Researcher: The target is RecX, a regulatory protein from Gammaproteobacteria. Its site is mostly helical, with a hydrophobic patch among charged side chains.

Target sequence: MPDLSEQAFNSSTDGRPSEIRRTAMDLLARREHSRRELKQKLKKRFRDDALIEEQLDTLAEENLQSDTRYAESFLRQRFNRGHGPVRIRQEMRQKGIPDSDIQSVFASGEYDWYTSAEEVLLRKFGPEPPEDIKEKARRARFMQYRGFESEHYQHILEH

Starting minibinder: MTEEEFKEKAGKLVKKIRKLVEEYVRTNKDKKGIARKLAEYFENLAKAFEKEKFEAAVIPAANARRLLEDADPSGELSKEMIKKYYRIEELYAQ

Modelled complex:
């Protein structure tokens, strides 16, 4: 039965390697992806998990997909949005970024969390100091929600 | 556009980008993270181009352009590289 249409059956039912690769490359051309995210998107269209894994391995070997580069892009994007390091690490873990990549991108050490916290406070609350203890606590909670550690902003709130 | 015409036109851009990336790395030592990523993207582009895998070459070109637009948009070397990477993407889409 599968003799004469073997190529067609393999290509039609489970997705051809070329179709899986083309779909993955279209996604990667739009932005970086982690392996986990790329796999999840491919599984929406293709059923052959082994073929998907083979294409993901090949894309990583070609360095067209990289969890390290994804982590670097993720950190930069969240920093620019005014997120603090506690929140960013948590979000990276939720995205499936391996702990080694998380440690590596933060160890590169080029982000100034103190300056970022100051800018975030200024943008949200303006230059005036908090009027009372309740407002000070409200602002501290906001900064904790953004993922900053108290050392990054406490000195600003005490003046 | 034919694949041969794309290879000729985009190939000239790849050669120019190589020199710009090399100069960027030499002159932006305070931006080592960006320079390293640019060099990595360019290596991927050049390798794909040598193997005539032009669809694959577009991925690092687009990523390099976006990196420069996001992280260093105002530098003169950055602006030149952004234009040339974008031109490769345009040529491929024709």
């Amino acid at each position: 039965m599968p003799d004469l249409s073997e190529q067609a059956f393999n290509s039609s039912t489970d997705g051809r390697p070329s179709e899986i690769r083309r779909t993955a490359m279209d996604l990667l051309a739009r932005r970086e992806h982690s392996r986990r995210e790329l796999k999840q998107k491919l599984k929406k269209r293709f059923r052959d998990d082994a073929l998907i894994e083979e294409q993901l391995d090949t894309l990583a070997e070609e360095n067209l997909q990289s969890d390290t580069r994804y982590a670097e892009s993720f950190l930069r994007q969240r920093f620019n949005r005014g997120h603090g390091p506690v929140r960013i690490r948590q979000e990276m873990r939720q995205k499936g970024i391996p702990d080694s990549d998380i440690q590596s991108v933060f160890a590169s050490g080029e982000y100034d969390w103190y300056t970022s916290a100051e800018e975030v406070l200024l943008r949200k609350f303006g230059p005036e100091p908090p009027e009372d203890i309740k407002e000070k606590a409200r602002r501290a909670r906001f900064m904790q929600y953004r993922g900053f550690e108290s050392e990054h902003y406490q000195h600003i709130l005490e003046h | 556009m034919t694949e041969e015409e794309f290879k000729e036109k985009a190939g000239k851009l790849v050669k120019k980008i190589r020199k710009l990336v090399e100069e960027y790395v030499r002159t932006n030592k305070d931006k080592k993270g960006i320079a390293r990523k640019l060099a990595e993207y360019f290596e991927n582009l050049a390798k794909a181009f040598e193997k005539e895998k032009f669809e694959a070459a577009v991925i690092p070109a687009a990523n390099a352009r976006r990196l420069l637009e996001d992280a260093d948009p105002s530098g003169e070397l950055s602006k030149e590289m952004i234009k040339k990477y974008y031109r490769i993407e345009e040529l491929y889409a024709q």

Modeller: The structures are computer models, and every binding effect is predicted from them, not measured. Each mutant is made from the best design so far and compared with it. Swapped residues are the binder's, and the partners they touch are the target's.

Researcher: Tyr41, in helix 2, hydrogen-bonds to Glu32 and rests against Arg69. Arg66, in helix 3, bonds to the backbone of Ala29 and Arg30. Does Tyr41 to His with Arg66 to Tyr damage the interface?

Modeller: Yes, predicted binding suffers badly, with no reliable bound arrangement. Lost hydrogen bonds at either position could be responsible.

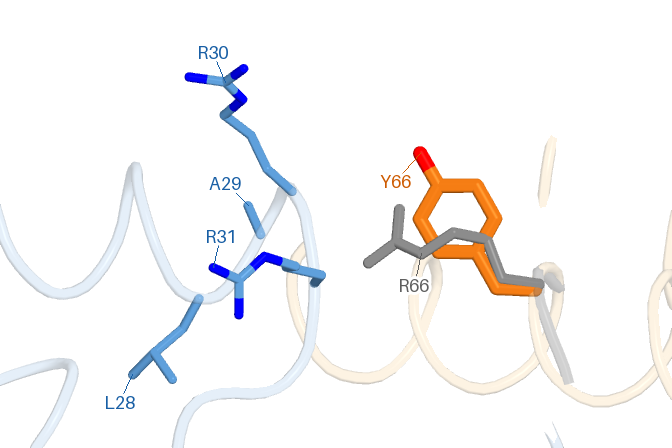
Arg66 (gray) to Tyr (orange), overlaid on the earlier pose beside target Ala29 and Arg30 (blue). Here and below, any dashes link polar atoms that lie close in one sampled model; a bond that most other predictions lack is treated as absent in the text.

Researcher: In helix 3, Ala56 grazes Met25 and Leu64, and Asp70 grazes Arg76. Is Ala56 to Gly with Asp70 to Glu bad news?

Modeller: Yes, very bad news for predicted binding, with no dependable pose. Such faint contacts don't explain it, though glycine may destabilize the helix.

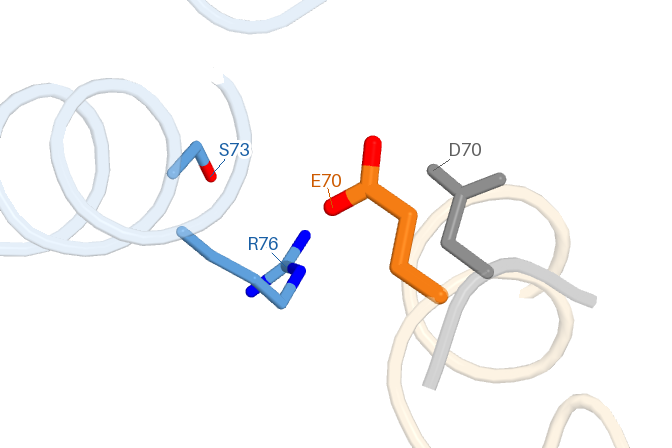
Asp70 to Glu, overlaid on the earlier pose near target Ser73 and Arg76.

Researcher: Arg66 holds the backbone of Ala29 and Arg30. Would the binder bind better or worse after Arg66 to Met alone?

Modeller: Much worse, by prediction, and the pose is uncertain. Methionine cannot donate arginine's hydrogen bonds, which probably help anchor the helix. The starting design remains the best so far.

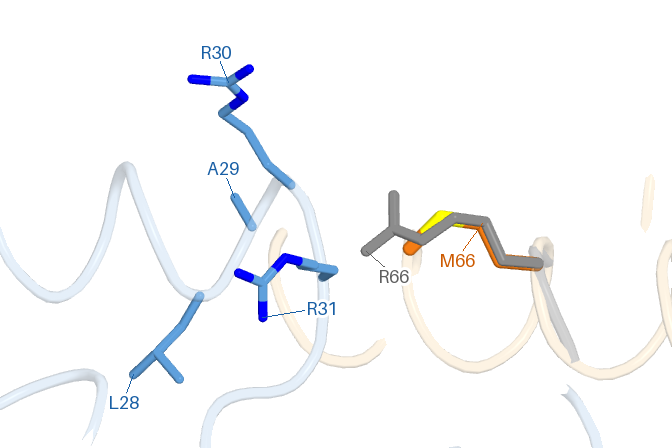
Arg66 to Met, overlaid on the earlier pose near target Ala29 and Arg30.

Researcher: Gly33, in helix 2, has no lasting contact, and Pro60, in helix 3, brushes Leu64. Does Gly33 to Leu with Pro60 to Phe weaken the interaction?

Modeller: No, the modelled interaction tightens greatly, and both swaps carry forward. Leu33 meets Tyr111 and Phe60 covers Asn63 and Leu64, although binder Lys37 loses its bond to Ser73. Both newcomers offer more nonpolar surface and generally suit helices better, so either may contribute.

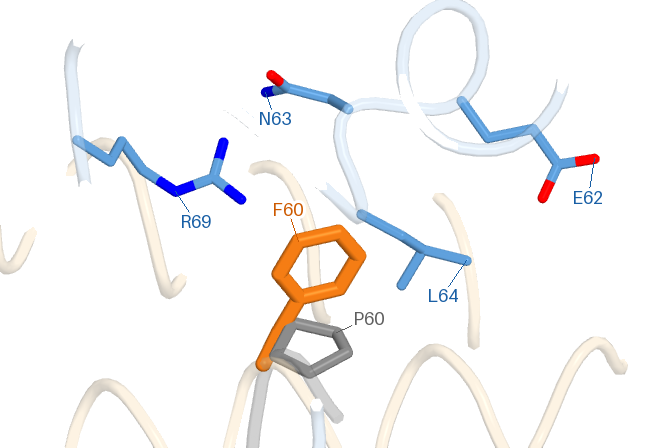
Pro60 to Phe beside target Asn63 and Leu64.

Researcher: Ile59, in helix 3, nestles among Met25, Leu28, Ala29 and Leu64. Is Ile59 to Val an improvement over the best design so far?

Modeller: No, it's predicted to be on par, so Ile59 stays. Valine reaches the same partners, suggesting that this hydrophobic patch accepts either branched side chain.

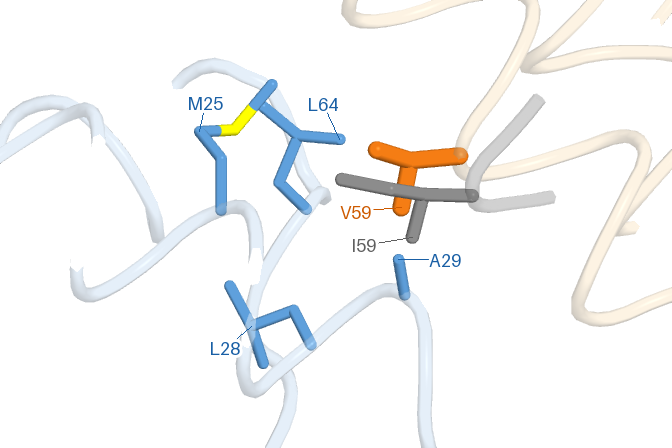
Ile59 to Val among target Met25, Leu28, Ala29 and Leu64.

Researcher: Glu55, in helix 3, touches Met25 near the negative Asp26, and Phe60 lies on Asn63 and Leu64. Is the mutant with Glu55 to Leu and Phe60 to Tyr tighter or looser?

Modeller: Tighter, by prediction, and it becomes the best design so far. Leu55 contacts Arg22 and Met25, while Tyr60 keeps Leu64 and hydrogen-bonds to the Glu62 backbone. The pose shifts, costing binder Arg36 its salt bridge and Tyr41 its hydrogen bond, and moving Arg66 onto Arg31. Relieved repulsion, the new bond or both may outweigh those losses.

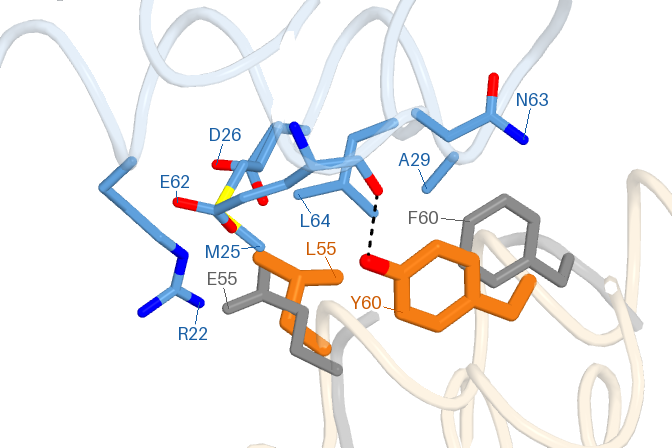
Glu55 to Leu and Phe60 to Tyr near target Arg22, Met25, Glu62 and Leu64.

Researcher: Tyr60 now holds Glu62 and Leu64, while Tyr92, in helix 4, skims Arg22. Does Tyr60 to Gly with Tyr92 to Glu harm the interface?

Modeller: Yes, binding is expected to suffer severely, and no convincing pose emerges. Losing the ring at 60 is a plausible cause, though the swaps aren't separated.

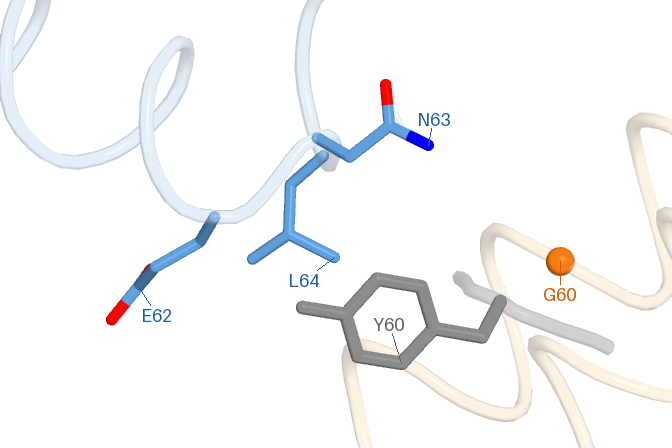
Tyr60 to Gly beside target Glu62, Asn63 and Leu64.

Researcher: Leu55 leans on Arg22 and Met25, and Tyr92 hardly reaches Arg22. Is Leu55 to Gln with Tyr92 to Asp bad news?

Modeller: Yes, predicted binding falls sharply. Gln55 retains only Met25, and Asp92 has no consistent partner. Reduced nonpolar packing may be the cost.

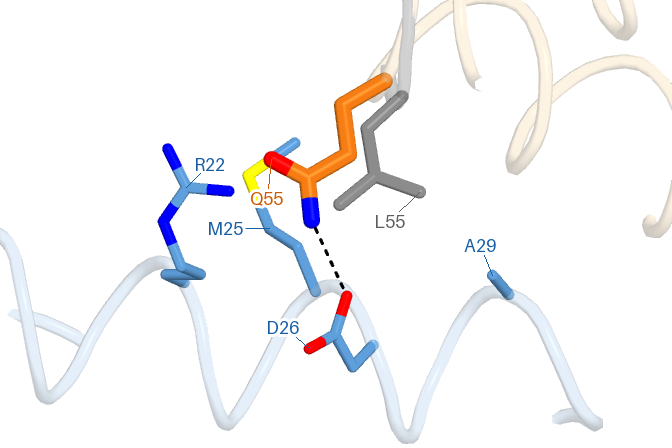
Leu55 to Gln near target Arg22 and Met25.

Researcher: Tyr41 rests on Arg69, and Ala56 lightly touches Met25 and Leu64. Is binding better or worse after Tyr41 to Ile with Ala56 to Leu?

Modeller: Far worse, in the prediction, without a trustworthy pose. Leucine might crowd the patch, or isoleucine might poorly replace the flat ring.

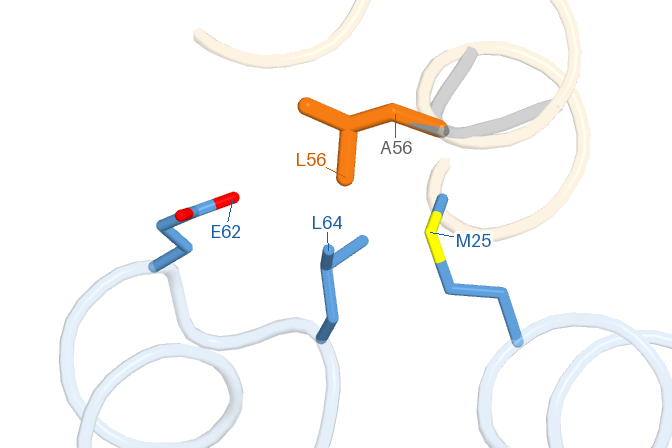
Ala56 to Leu, overlaid on the earlier pose near target Met25 and Leu64.

Researcher: Does Ile59 to Tyr, in the patch around target Met25 and Leu64, weaken the interaction?

Modeller: Yes, the computed interaction weakens greatly, and the binder's placement is unclear. Since isoleucine and valine both fit, tyrosine is probably too bulky or too polar here.

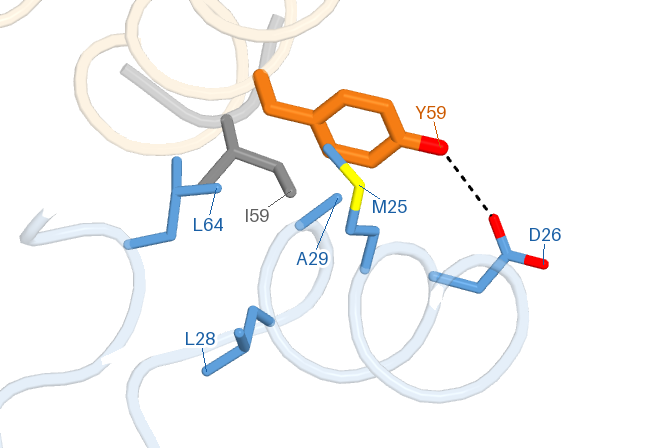
Ile59 to Tyr among target Met25, Leu28, Ala29 and Leu64.

Researcher: Glu40, in helix 2, now just brushes target Asn63, while Leu55 meets Arg22 and Met25. Is Glu40 to Phe with Leu55 to Trp an improvement?

Modeller: No, it's a large predicted step backward, with no settled pose. One or both big rings may be hard to accommodate.

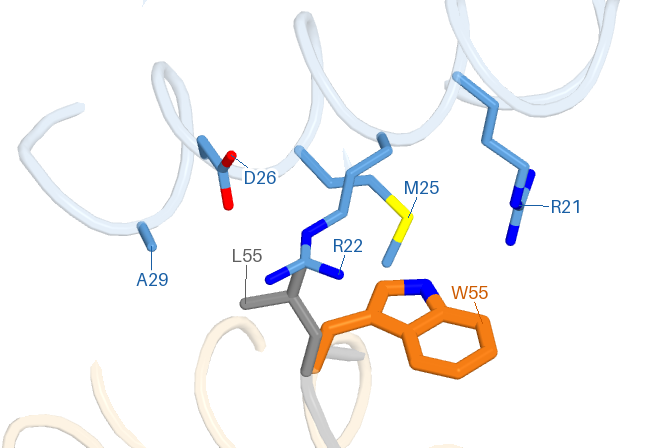
Leu55 to Trp, overlaid on the earlier pose near target Arg22 and Met25.

Researcher: With Leu55 on those same partners and Ala56 at the edge of Met25 and Leu64, does Leu55 to Lys plus Ala56 to Val bind tighter or looser?

Modeller: Looser, by prediction. Lys55 touches Met25 and forms a salt bridge with Asp26, and Val56 presses against Leu64. Those gains don't explain the decline, though valine's weaker helix preference might matter.

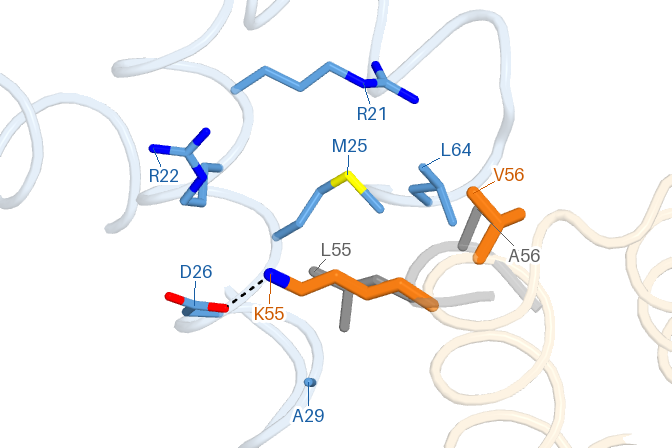
Leu55 to Lys and Ala56 to Val near target Met25, Asp26 and Leu64.

Researcher: Arg66 currently lies against Arg31, and Leu55 against Arg22 and Met25. Does Leu55 to Gln with Arg66 to His damage the interface?

Modeller: Yes, modelled binding suffers heavily. His66 keeps Arg31 and bonds to the Arg30 backbone, but Gln55 again loses Arg22. That makes glutamine a suspect without clearing histidine.

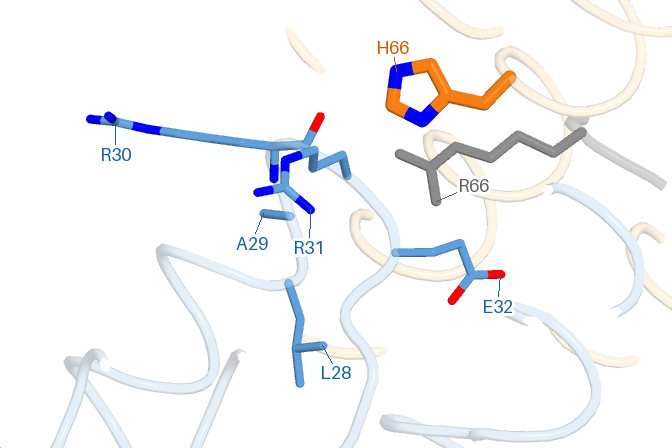
Arg66 to His beside target Arg30 and Arg31.

Researcher: Lys37, in helix 2, forms a salt bridge with Glu72. Is Lys37 to Gln bad news?

Modeller: No, it's good news for predicted binding, and the swap is kept. Gln37 hydrogen-bonds to Glu72 and Arg76, while binder Arg36 regains its bridge to Glu72 and Tyr41 its bond to Glu32. A neutral amide both donates and accepts hydrogen bonds, which probably suits these oppositely charged neighbours.

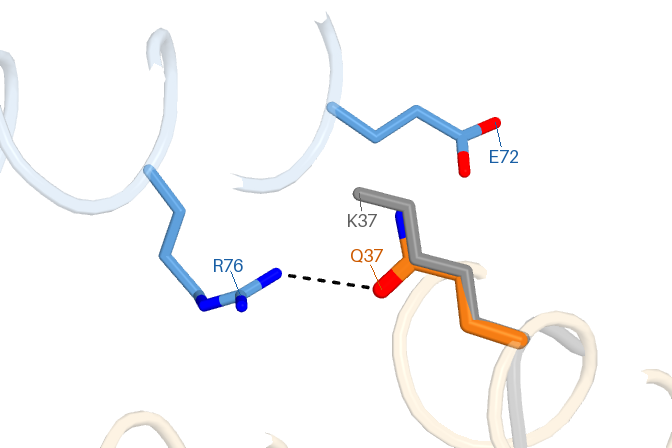
Lys37 to Gln near target Glu72 and Arg76, with the old binder overlaid on the new pose.

Researcher: Leu33 touches Tyr111. Tyr60 covers Leu64 and bonds to the target backbone at Glu62 and Asn63. Is binding better or worse after Leu33 to Phe with Tyr60 to His?

Modeller: Neither, it's expected to be similar, so the pair isn't kept. Phe33 adds contacts with Glu72, Ser108 and Gly109, while His60 keeps Leu64 but loses the backbone bonds. Gain and loss may cancel.

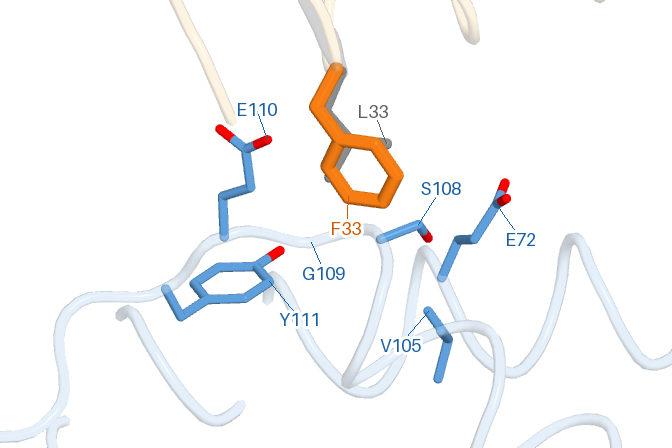
Leu33 to Phe near target Glu72, Ser108, Gly109 and Tyr111.

Researcher: Arg36, in helix 2, pairs with Glu72. Does Arg36 to Pro weaken the interaction?

Modeller: Yes, the predicted interaction is far weaker. That salt bridge disappears, as does the bond from binder Tyr41 to Glu32. An earlier mutant improves despite losing both, so proline probably also disturbs the helix.

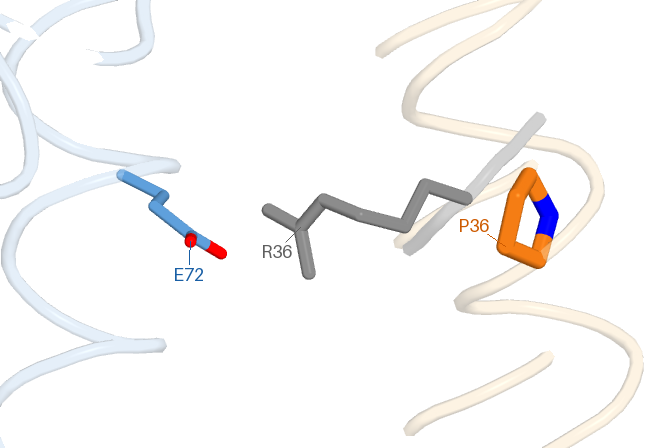
Arg36 to Pro beside target Glu72.

Researcher: Tyr41 bonds to Glu32 and lies along Arg69, and Tyr60 has its backbone bonds and Leu64. Is Tyr41 to Lys with Tyr60 to Leu an improvement?

Modeller: No, it's a major predicted setback. Lys41 bridges to Glu32 but sits near the positive Arg69, and Leu60 keeps only Leu64. Repulsion and lost hydrogen bonds could both contribute.

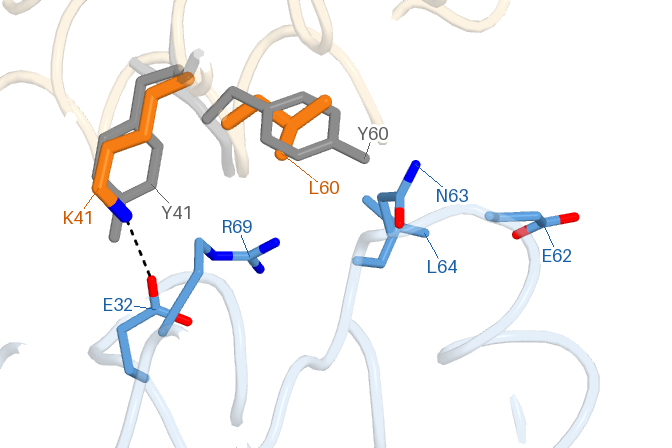
Tyr41 to Lys and Tyr60 to Leu near target Glu32, Glu62, Leu64 and Arg69.

Researcher: Which design is best overall?

Modeller: The one carrying Leu33, Gln37, Leu55 and Tyr60, which is predicted to bind far better than the start.

Its sequence: MTEEEFKEKAGKLVKKIRKLVEEYVRTNKDKKLIARQLAEYFENLAKAFEKEKFLAAVIYAANARRLLEDADPSGELSKEMIKKYYRIEELYAQ

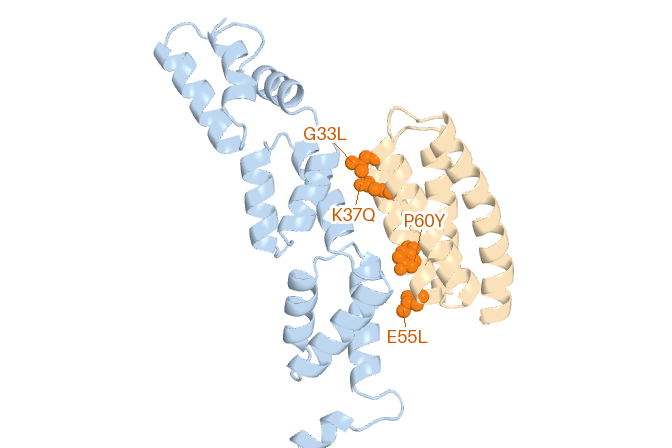
The final complex, with the target pale blue, the binder pale orange and changed side chains as orange spheres.

Researcher: What does this target want from a binder?

Modeller: On helix 3, the predictions favor isoleucine or valine at 59 for the hydrophobic patch, flanked by Leu55, a small Ala56 and a Tyr60 that both packs and bonds to the target backbone. Arg66 adds further backbone bonds. On helix 2, they favor a hydrophobic residue at 33, Arg36 and a neutral Gln37 facing target Glu72, and Tyr41 between target Glu32 and Arg69.

They disfavor tyrosine at 59, methionine at 66 and proline at 36. Polar or very large residues at 55, and replacing Ala56 or Tyr41, also look risky, though that evidence comes only from paired swaps.